Fitting a nanobody to a strand edge and its neighboring helix

The edge of a beta strand offers backbone groups that water can hydrogen-bond to about as well as a protein can. A binder has to replace that water while also fitting the side chains nearby. Here the site is a strand, an adjacent helix and some loops on a nucleotidyltransferase domain-containing protein from Eubacteriales, and the binder is a nanobody.

Target sequence: MKETGIKPIVLNEIVDFAVKYGLEMVILFGSRAKGSYQRASDIDLAVEGGDIDKFAVAMEEETSTLLKFDVLK

Starting nanobody: EVQLVESGGGLVQAGGSLRLSCAASGSISKYIESRWYRQAPGKQRELVASIDSDGSTKYVDSVKGRFTISRDNAENTLYLQMNSLKPEDTAVYYCWDEIEGDNPAFYWGQGTQVTVSS

Here is the predicted structure of the unmutated complex.
């Protein structure tokens, strides 16, 4: 909805892995949430519930982007 | 912060009906989209139905004509009416909400079991 610079396929992957690992909440924050990001800016996610450690590993290893994820509880 | 709680699952014979509810608590400014997912044993979780902010709905082909998604904004509750149930509809059903705000956010419920016996 808000311009974040995250490709739709990557957004879908975030949702799919959050479901897989049983997360209850995912919130985008940081420069991409504010619309002040640069092309190489990290994807900053605040998360709650489920197996956050496995979710974070999946974000780094199994998504279609080379951008770095910063996953915080 | 929003919490989603599903209810209405249970055991039902084939051909029967169930209505699932997903109550949202917390401060809800505006729903962007809501979805029901399901996950059968040994299978990947799949999208079942969605409803957007305009009330437009979509369904996976296997449930079209049998299931109806709806939302009551006054009660902050998402529904899935399931008619003509089949054994292959057996799964844990999860609700999902995308809520408008300064930060894009997604919320999931914990799931409710639906079991359809032949």

Residues are numbered sequentially along each chain, without an antibody numbering scheme. Every structure and outcome here is a computational prediction of the interface, and none is measured.

At the start, the nanobody's CDR3 loop and the framework just after it run along the strand, making backbone hydrogen bonds to target Glu24, Val26 and Leu28. Each trial alters the nanobody and is compared with the working design, the best so far, which changes only when substitutions are kept.

Trial 1 is Y107N, at a CDR3 tyrosine resting against target Met25. Predicted binding is greatly reduced, and the nanobody has no reliable placement. Small, polar asparagine is probably a poor partner for methionine's greasy side chain.

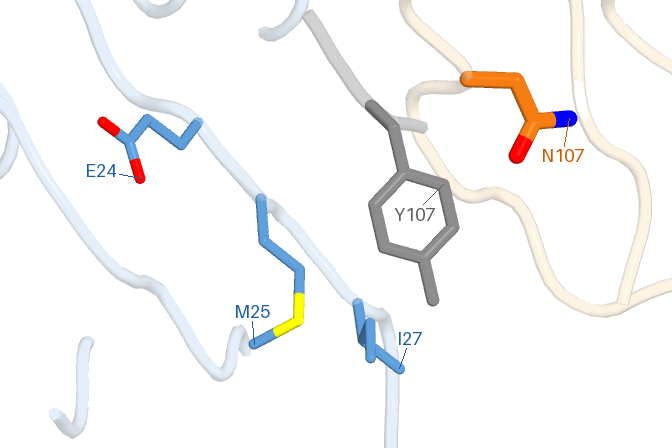
Y107N near target Glu24, Met25 and Ile27, with the old side chain gray, the new one orange and target residues blue. The close-ups each come from a single predicted structure, whose polar contacts are dashed; the discussion ignores those that don't recur across predictions.

Trial 2, F106R, replaces a CDR3 ring that contacts target Val15 and Val26, at a position whose backbone bonds to Val26. The variant falls far behind in the prediction, with no dependable pose. Burying a charge between valines is likely to be costly.

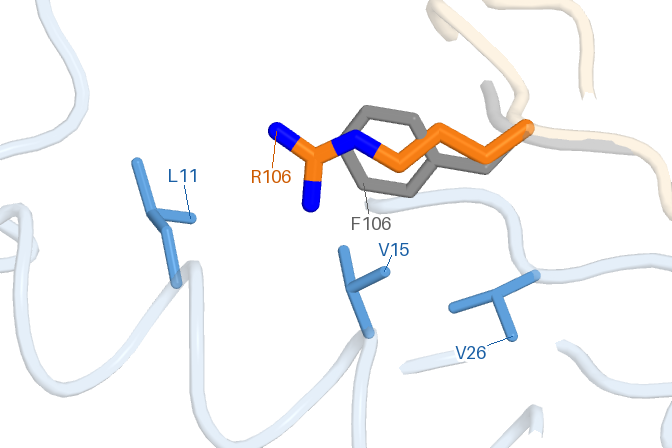
F106R laid onto the earlier pose, with target Leu11, Val15 and Val26.

Trial 3 pairs I32T with N103V. Ile32, in CDR1, touches target Met1, while Asn103 lies against target Ile27 and hydrogen-bonds to the Leu28 backbone. Predicted binding is reduced and the pose becomes uncertain. Valine cannot make that side-chain bond, though either substitution could be responsible.

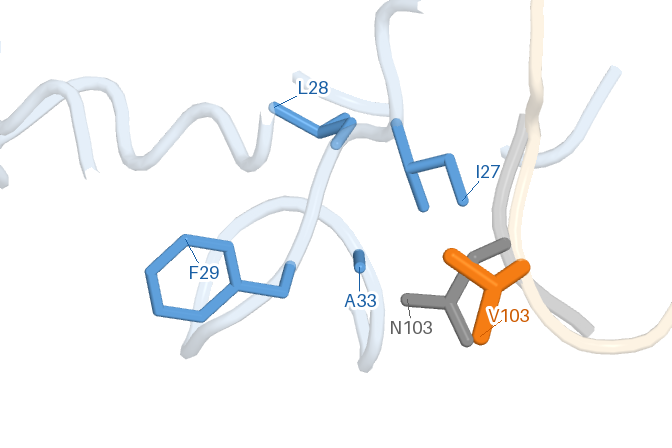
N103V beside target Ile27, Leu28, Phe29 and Ala33.

Trial 4 combines I32T with Y31I, again replacing the isoleucine against target Met1, along with a tyrosine that has no consistent target contact. The pair comes out ahead in the prediction, and both join the working design. Neither new residue steadily touches the target. Elsewhere, nanobody Trp108 gains target Leu23 and nanobody Glu1 leaves Met25. The benefit may be indirect, and cannot be assigned to one substitution.

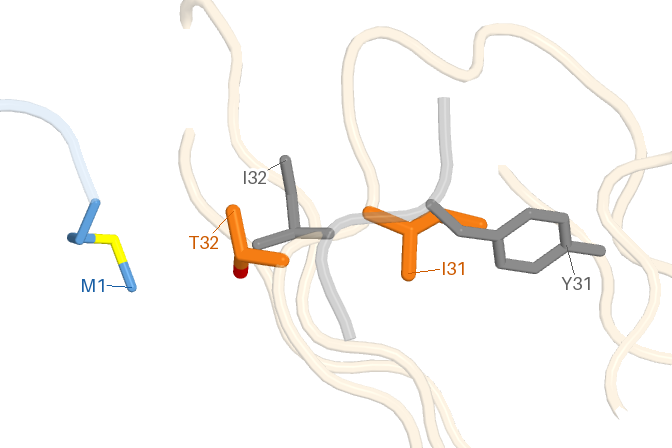
Y31I and I32T with target Met1.

Trial 5 makes A105M and F106V. Ala105 touches target Ile27, and Phe106 now reaches Met1 as well as both valines. This is expected to be a much weaker binder, and no convincing pose emerges. Valine may leave the ring's space unfilled, or methionine may crowd the strand.

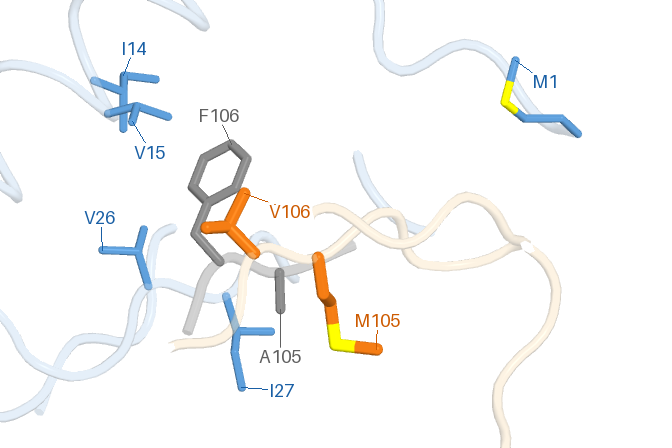
A105M and F106V among target Met1, Ile14, Val15, Val26 and Ile27.

Trial 6, Y107I, returns to the tyrosine against target Met25. Predicted binding is improved, and the substitution is kept. Ile107 retains that contact, although nanobody Pro104 loses one with target Lys2. Unlike asparagine, isoleucine is hydrophobic and favors strand geometry, which may explain their different fates.

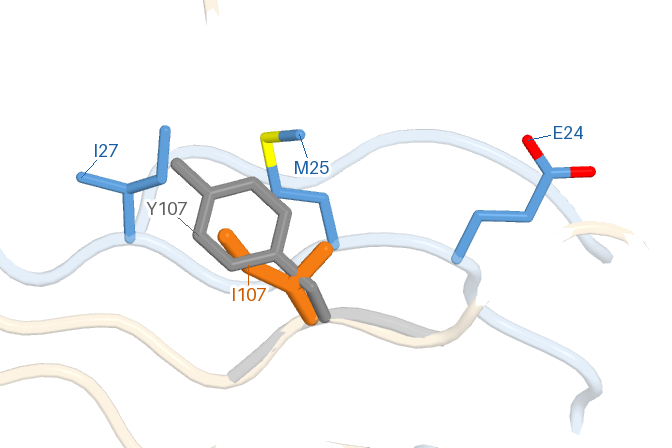
Y107I beside target Glu24, Met25 and Ile27.

Trial 7 is N103Y, at the asparagine that touches target Ile27 and bonds to the Leu28 backbone. Predicted binding is essentially unchanged, so Asn103 stays. Tyrosine lies against Ile27 and Phe29 but lacks the hydrogen bond, and nanobody Glu100 loses its bond to the target Lys2 backbone. Added nonpolar contact may roughly offset those losses.

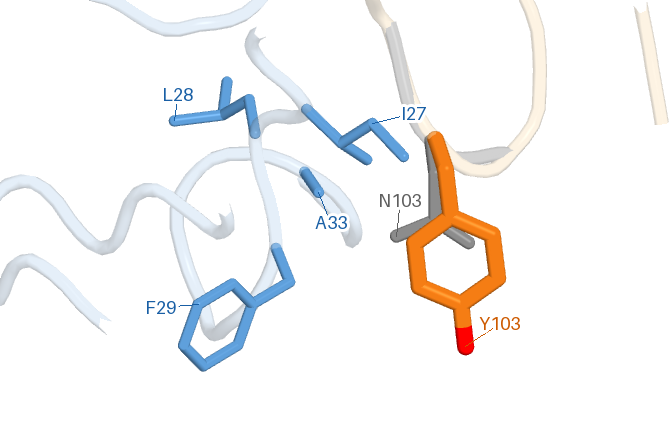
N103Y with target Ile27, Leu28, Phe29 and Ala33.

Trial 8 introduces F106G and I107T. Phe106 currently nestles among target Met1, Ile14, Val15 and Val26, and Ile107 covers Met25. The prediction puts this variant far behind, without a trustworthy pose. Both substitutions remove hydrophobic surface, and glycine may also loosen the paired backbone.

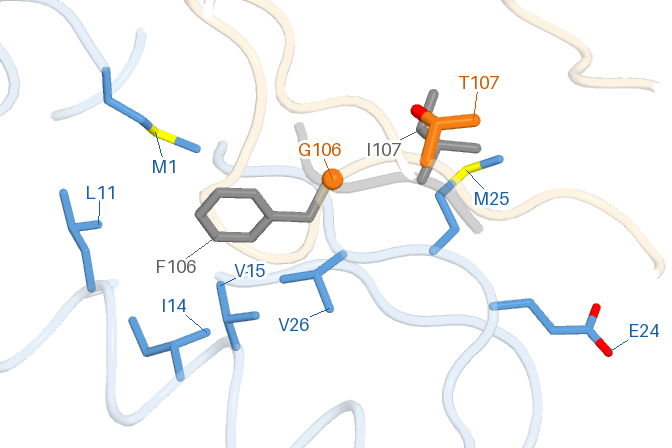
F106G and I107T laid onto the earlier pose, with target Met1, Ile14, Val15, Met25 and Val26.

Trial 9 couples E100Q with F106L. Glu100 touches target Lys2 and bonds to its backbone, while Phe106 occupies the same hydrophobic patch. Predicted binding is reduced. Gln100 makes no lasting contact, and Leu106 keeps Met1, Val26 and the backbone bond but loses Ile14 and Val15. Leucine seems too short to reach the helix, though losing the negative charge near Lys2 may also matter.

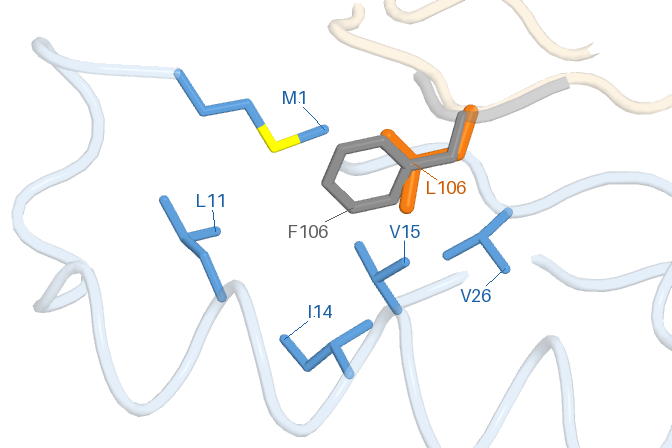
F106L among target Met1, Leu11, Ile14, Val15 and Val26.

Trial 10 repeats F106R in the current working design, where the ring spans target Met1, Ile14, Val15 and Val26. Predicted binding again drops sharply, and the pose is unresolved. The substitutions kept since trial 2 apparently make the patch no more hospitable to arginine.

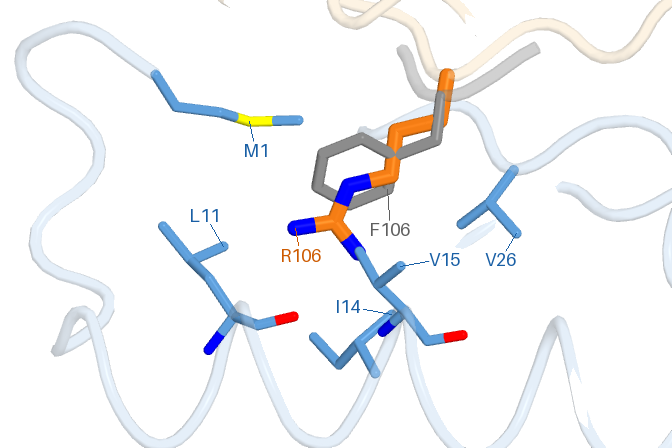
F106R laid onto the earlier pose, with target Met1, Ile14, Val15 and Val26.

Trial 11 makes D102I and P104F. Asp102 only grazes target Ala33, whereas Pro104 contacts Met1, Leu28 and Ala33 and shares a backbone bond with Leu28. A much weaker binder is expected. Ile102 still grazes Ala33, and Phe104 retains only Leu28. Nanobody Asn103 gains Phe29 but loses its bond to Leu28, while nanobody Glu98 loses its bond to Met1 and Phe106 its contact there. Either substitution could be distorting the loop.

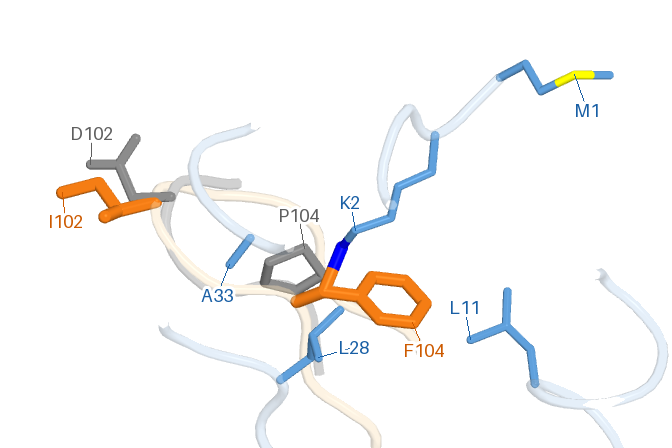
D102I and P104F with target Met1, Lys2, Leu28 and Ala33.

Trial 12, D102N, alters only the aspartate that brushes target Ala33. The prediction is about level, and the working design stands. Asparagine makes the same faint contact, suggesting that the charge here is dispensable.

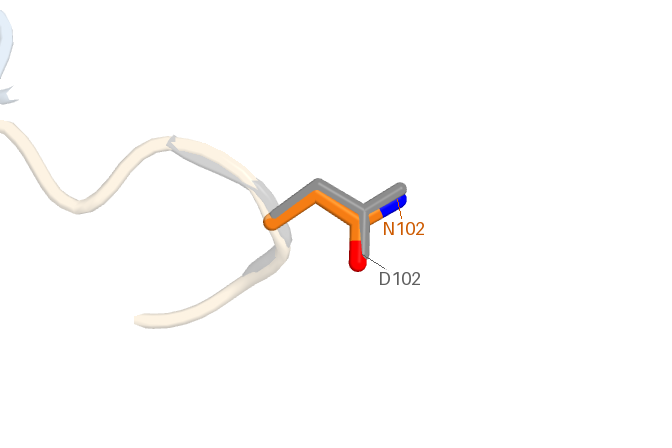
D102N, with no target residue close enough to draw.

Trial 13 puts D102M at that same lightly touching position. Predicted binding is greatly reduced. Methionine finds no steady partner, and nanobody Glu98, Glu100 and Asn103 lose their hydrogen bonds to the backbone of target Met1, Lys2 and Leu28, respectively. A short polar residue here, whether aspartate or asparagine, may shape the turn that positions those neighbors.

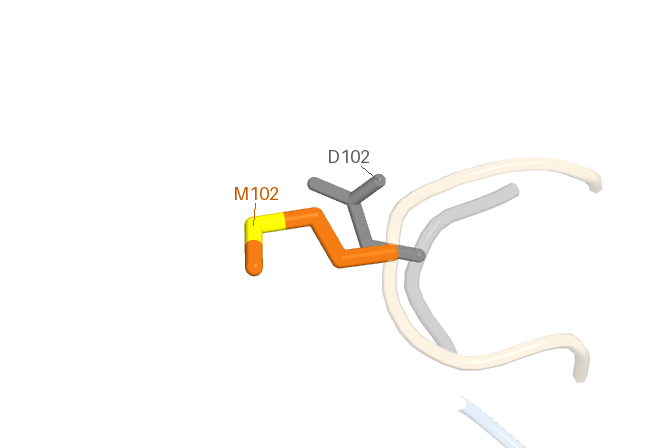
D102M, with no target residue near enough to show.

Trial 14 joins P104L and F106D, replacing the proline against target Met1, Leu28 and Ala33 and the ring between helix and strand. The variant lands far behind in the prediction and has no credible pose. A carboxylate in the hydrophobic patch is a plausible cause, but leucine's share is unknown.

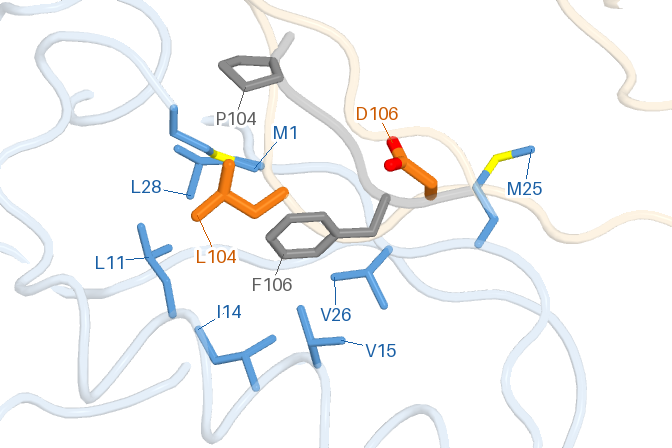
P104L and F106D laid onto the earlier pose, with target Met1, Val15, Val26 and Leu28.

Trial 15 makes W96V and F106Y, changing two aromatic residues that both contact target Val15. Predicted binding is much reduced, with no secure placement. Valine probably uncovers part of the helix, and tyrosine may push a hydroxyl into nonpolar surroundings; the effects cannot be separated.

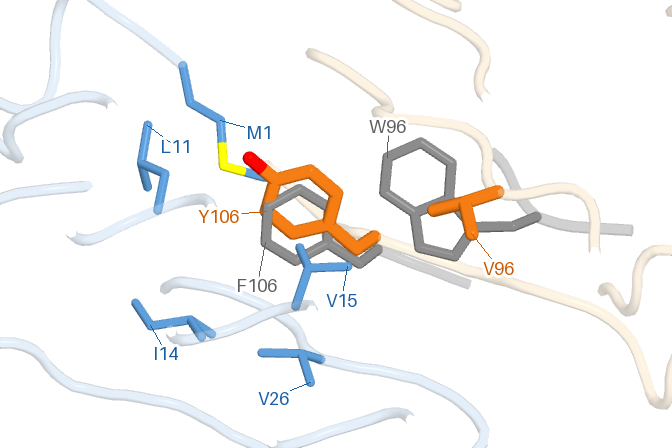
W96V and F106Y with target Met1, Leu11, Ile14, Val15 and Val26.

Trial 16 is P104I, at the proline touching target Met1, Leu28 and Ala33. This is expected to be a stronger binder, and it becomes the working design. Ile104 keeps Met1, Leu28 and the backbone bond, exchanging Ala33 for Lys2. Nanobody Gly101 and Asp102 gain backbone hydrogen bonds to Lys2, and Asn103 reaches Phe29. In return, Glu98 and Asn103 give up their bonds to Met1 and Leu28, and Ala105 eases away from Ile27. A branched, strand-favoring residue may let the loop settle closer to the target's N-terminus.

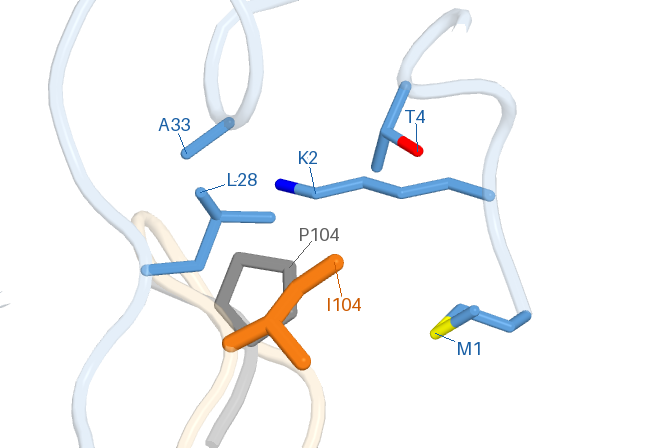
P104I with target Met1, Lys2, Thr4, Leu28 and Ala33.

Trial 17 combines E98D and N103G. Glu98 now just skims target Met1, and Asn103 rests on Ile27 and Phe29. Predicted binding falls steeply. The pose shifts, leaving Asp98 without a steady contact and Gly103 only faintly touching Met1, Leu11 and Val15. Nanobody Glu100 trades its earlier contacts for a salt bridge to target Lys2, which evidently does not compensate. Glycine's flexibility may unsettle the loop, though E98D could contribute.

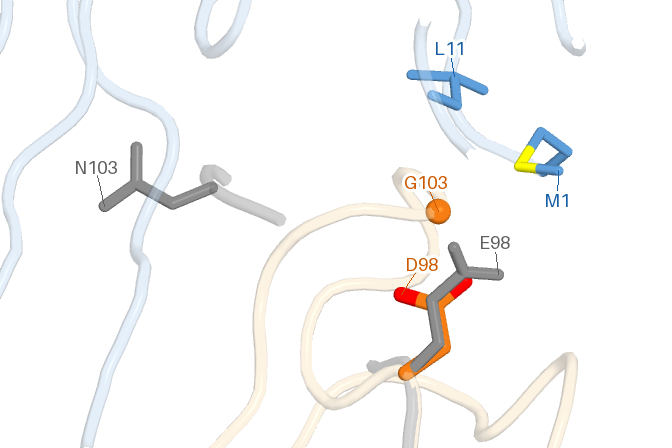
E98D and N103G with target Met1 and Leu11, the old binder laid onto the new pose.

Trial 18, A105G, trims an alanine in slight contact with target Val26 and Ile27. It comes out behind in the prediction. The contacts hardly change and so do not explain the loss; glycine may simply make the strand less stable.

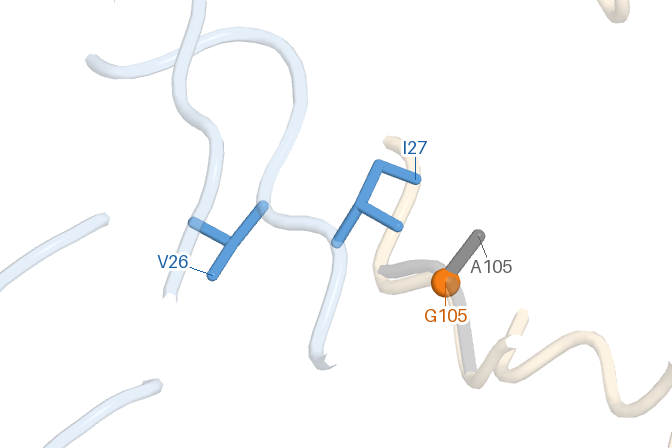
A105G beside target Val26 and Ile27.

The best design overall is that of trial 16, carrying Y31I, I32T, P104I and Y107I. Its modelled interface is confident, and it is expected to be a much stronger binder than the starting nanobody.

Final nanobody: EVQLVESGGGLVQAGGSLRLSCAASGSISKITESRWYRQAPGKQRELVASIDSDGSTKYVDSVKGRFTISRDNAENTLYLQMNSLKPEDTAVYYCWDEIEGDNIAFIWGQGTQVTVSS

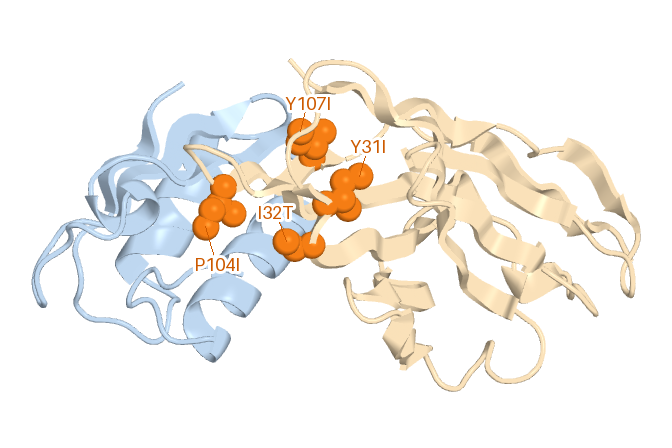
The final complex, with the target pale blue, the nanobody pale orange and side chains that differ from the start as orange spheres.

The predictions favor a binder that pairs with the target's strand and covers the hydrophobic surface beside it. Nanobody Ile104, Phe106 and Trp108 make backbone bonds to target Leu28, Val26 and Glu24, respectively. Phe106 bridges target Val15 and Val26, and every variant replacing it fares worse, although only arginine is tested alone. Trp108, never varied, spreads across helix and strand, while nanobody Trp96 meets Val15, and Tyr37 and Arg45 meet Val19.

Isoleucine is favored at nanobody positions 104 and 107. Position 102 prefers a short polar side chain, 103 accepts asparagine or tyrosine, and residues 100 to 102 hold target Lys2 through hydrogen bonds. The predictions argue against charge or lost bulk at 106, a small polar residue at 107, a large greasy one at 102, and glycine along the paired strand.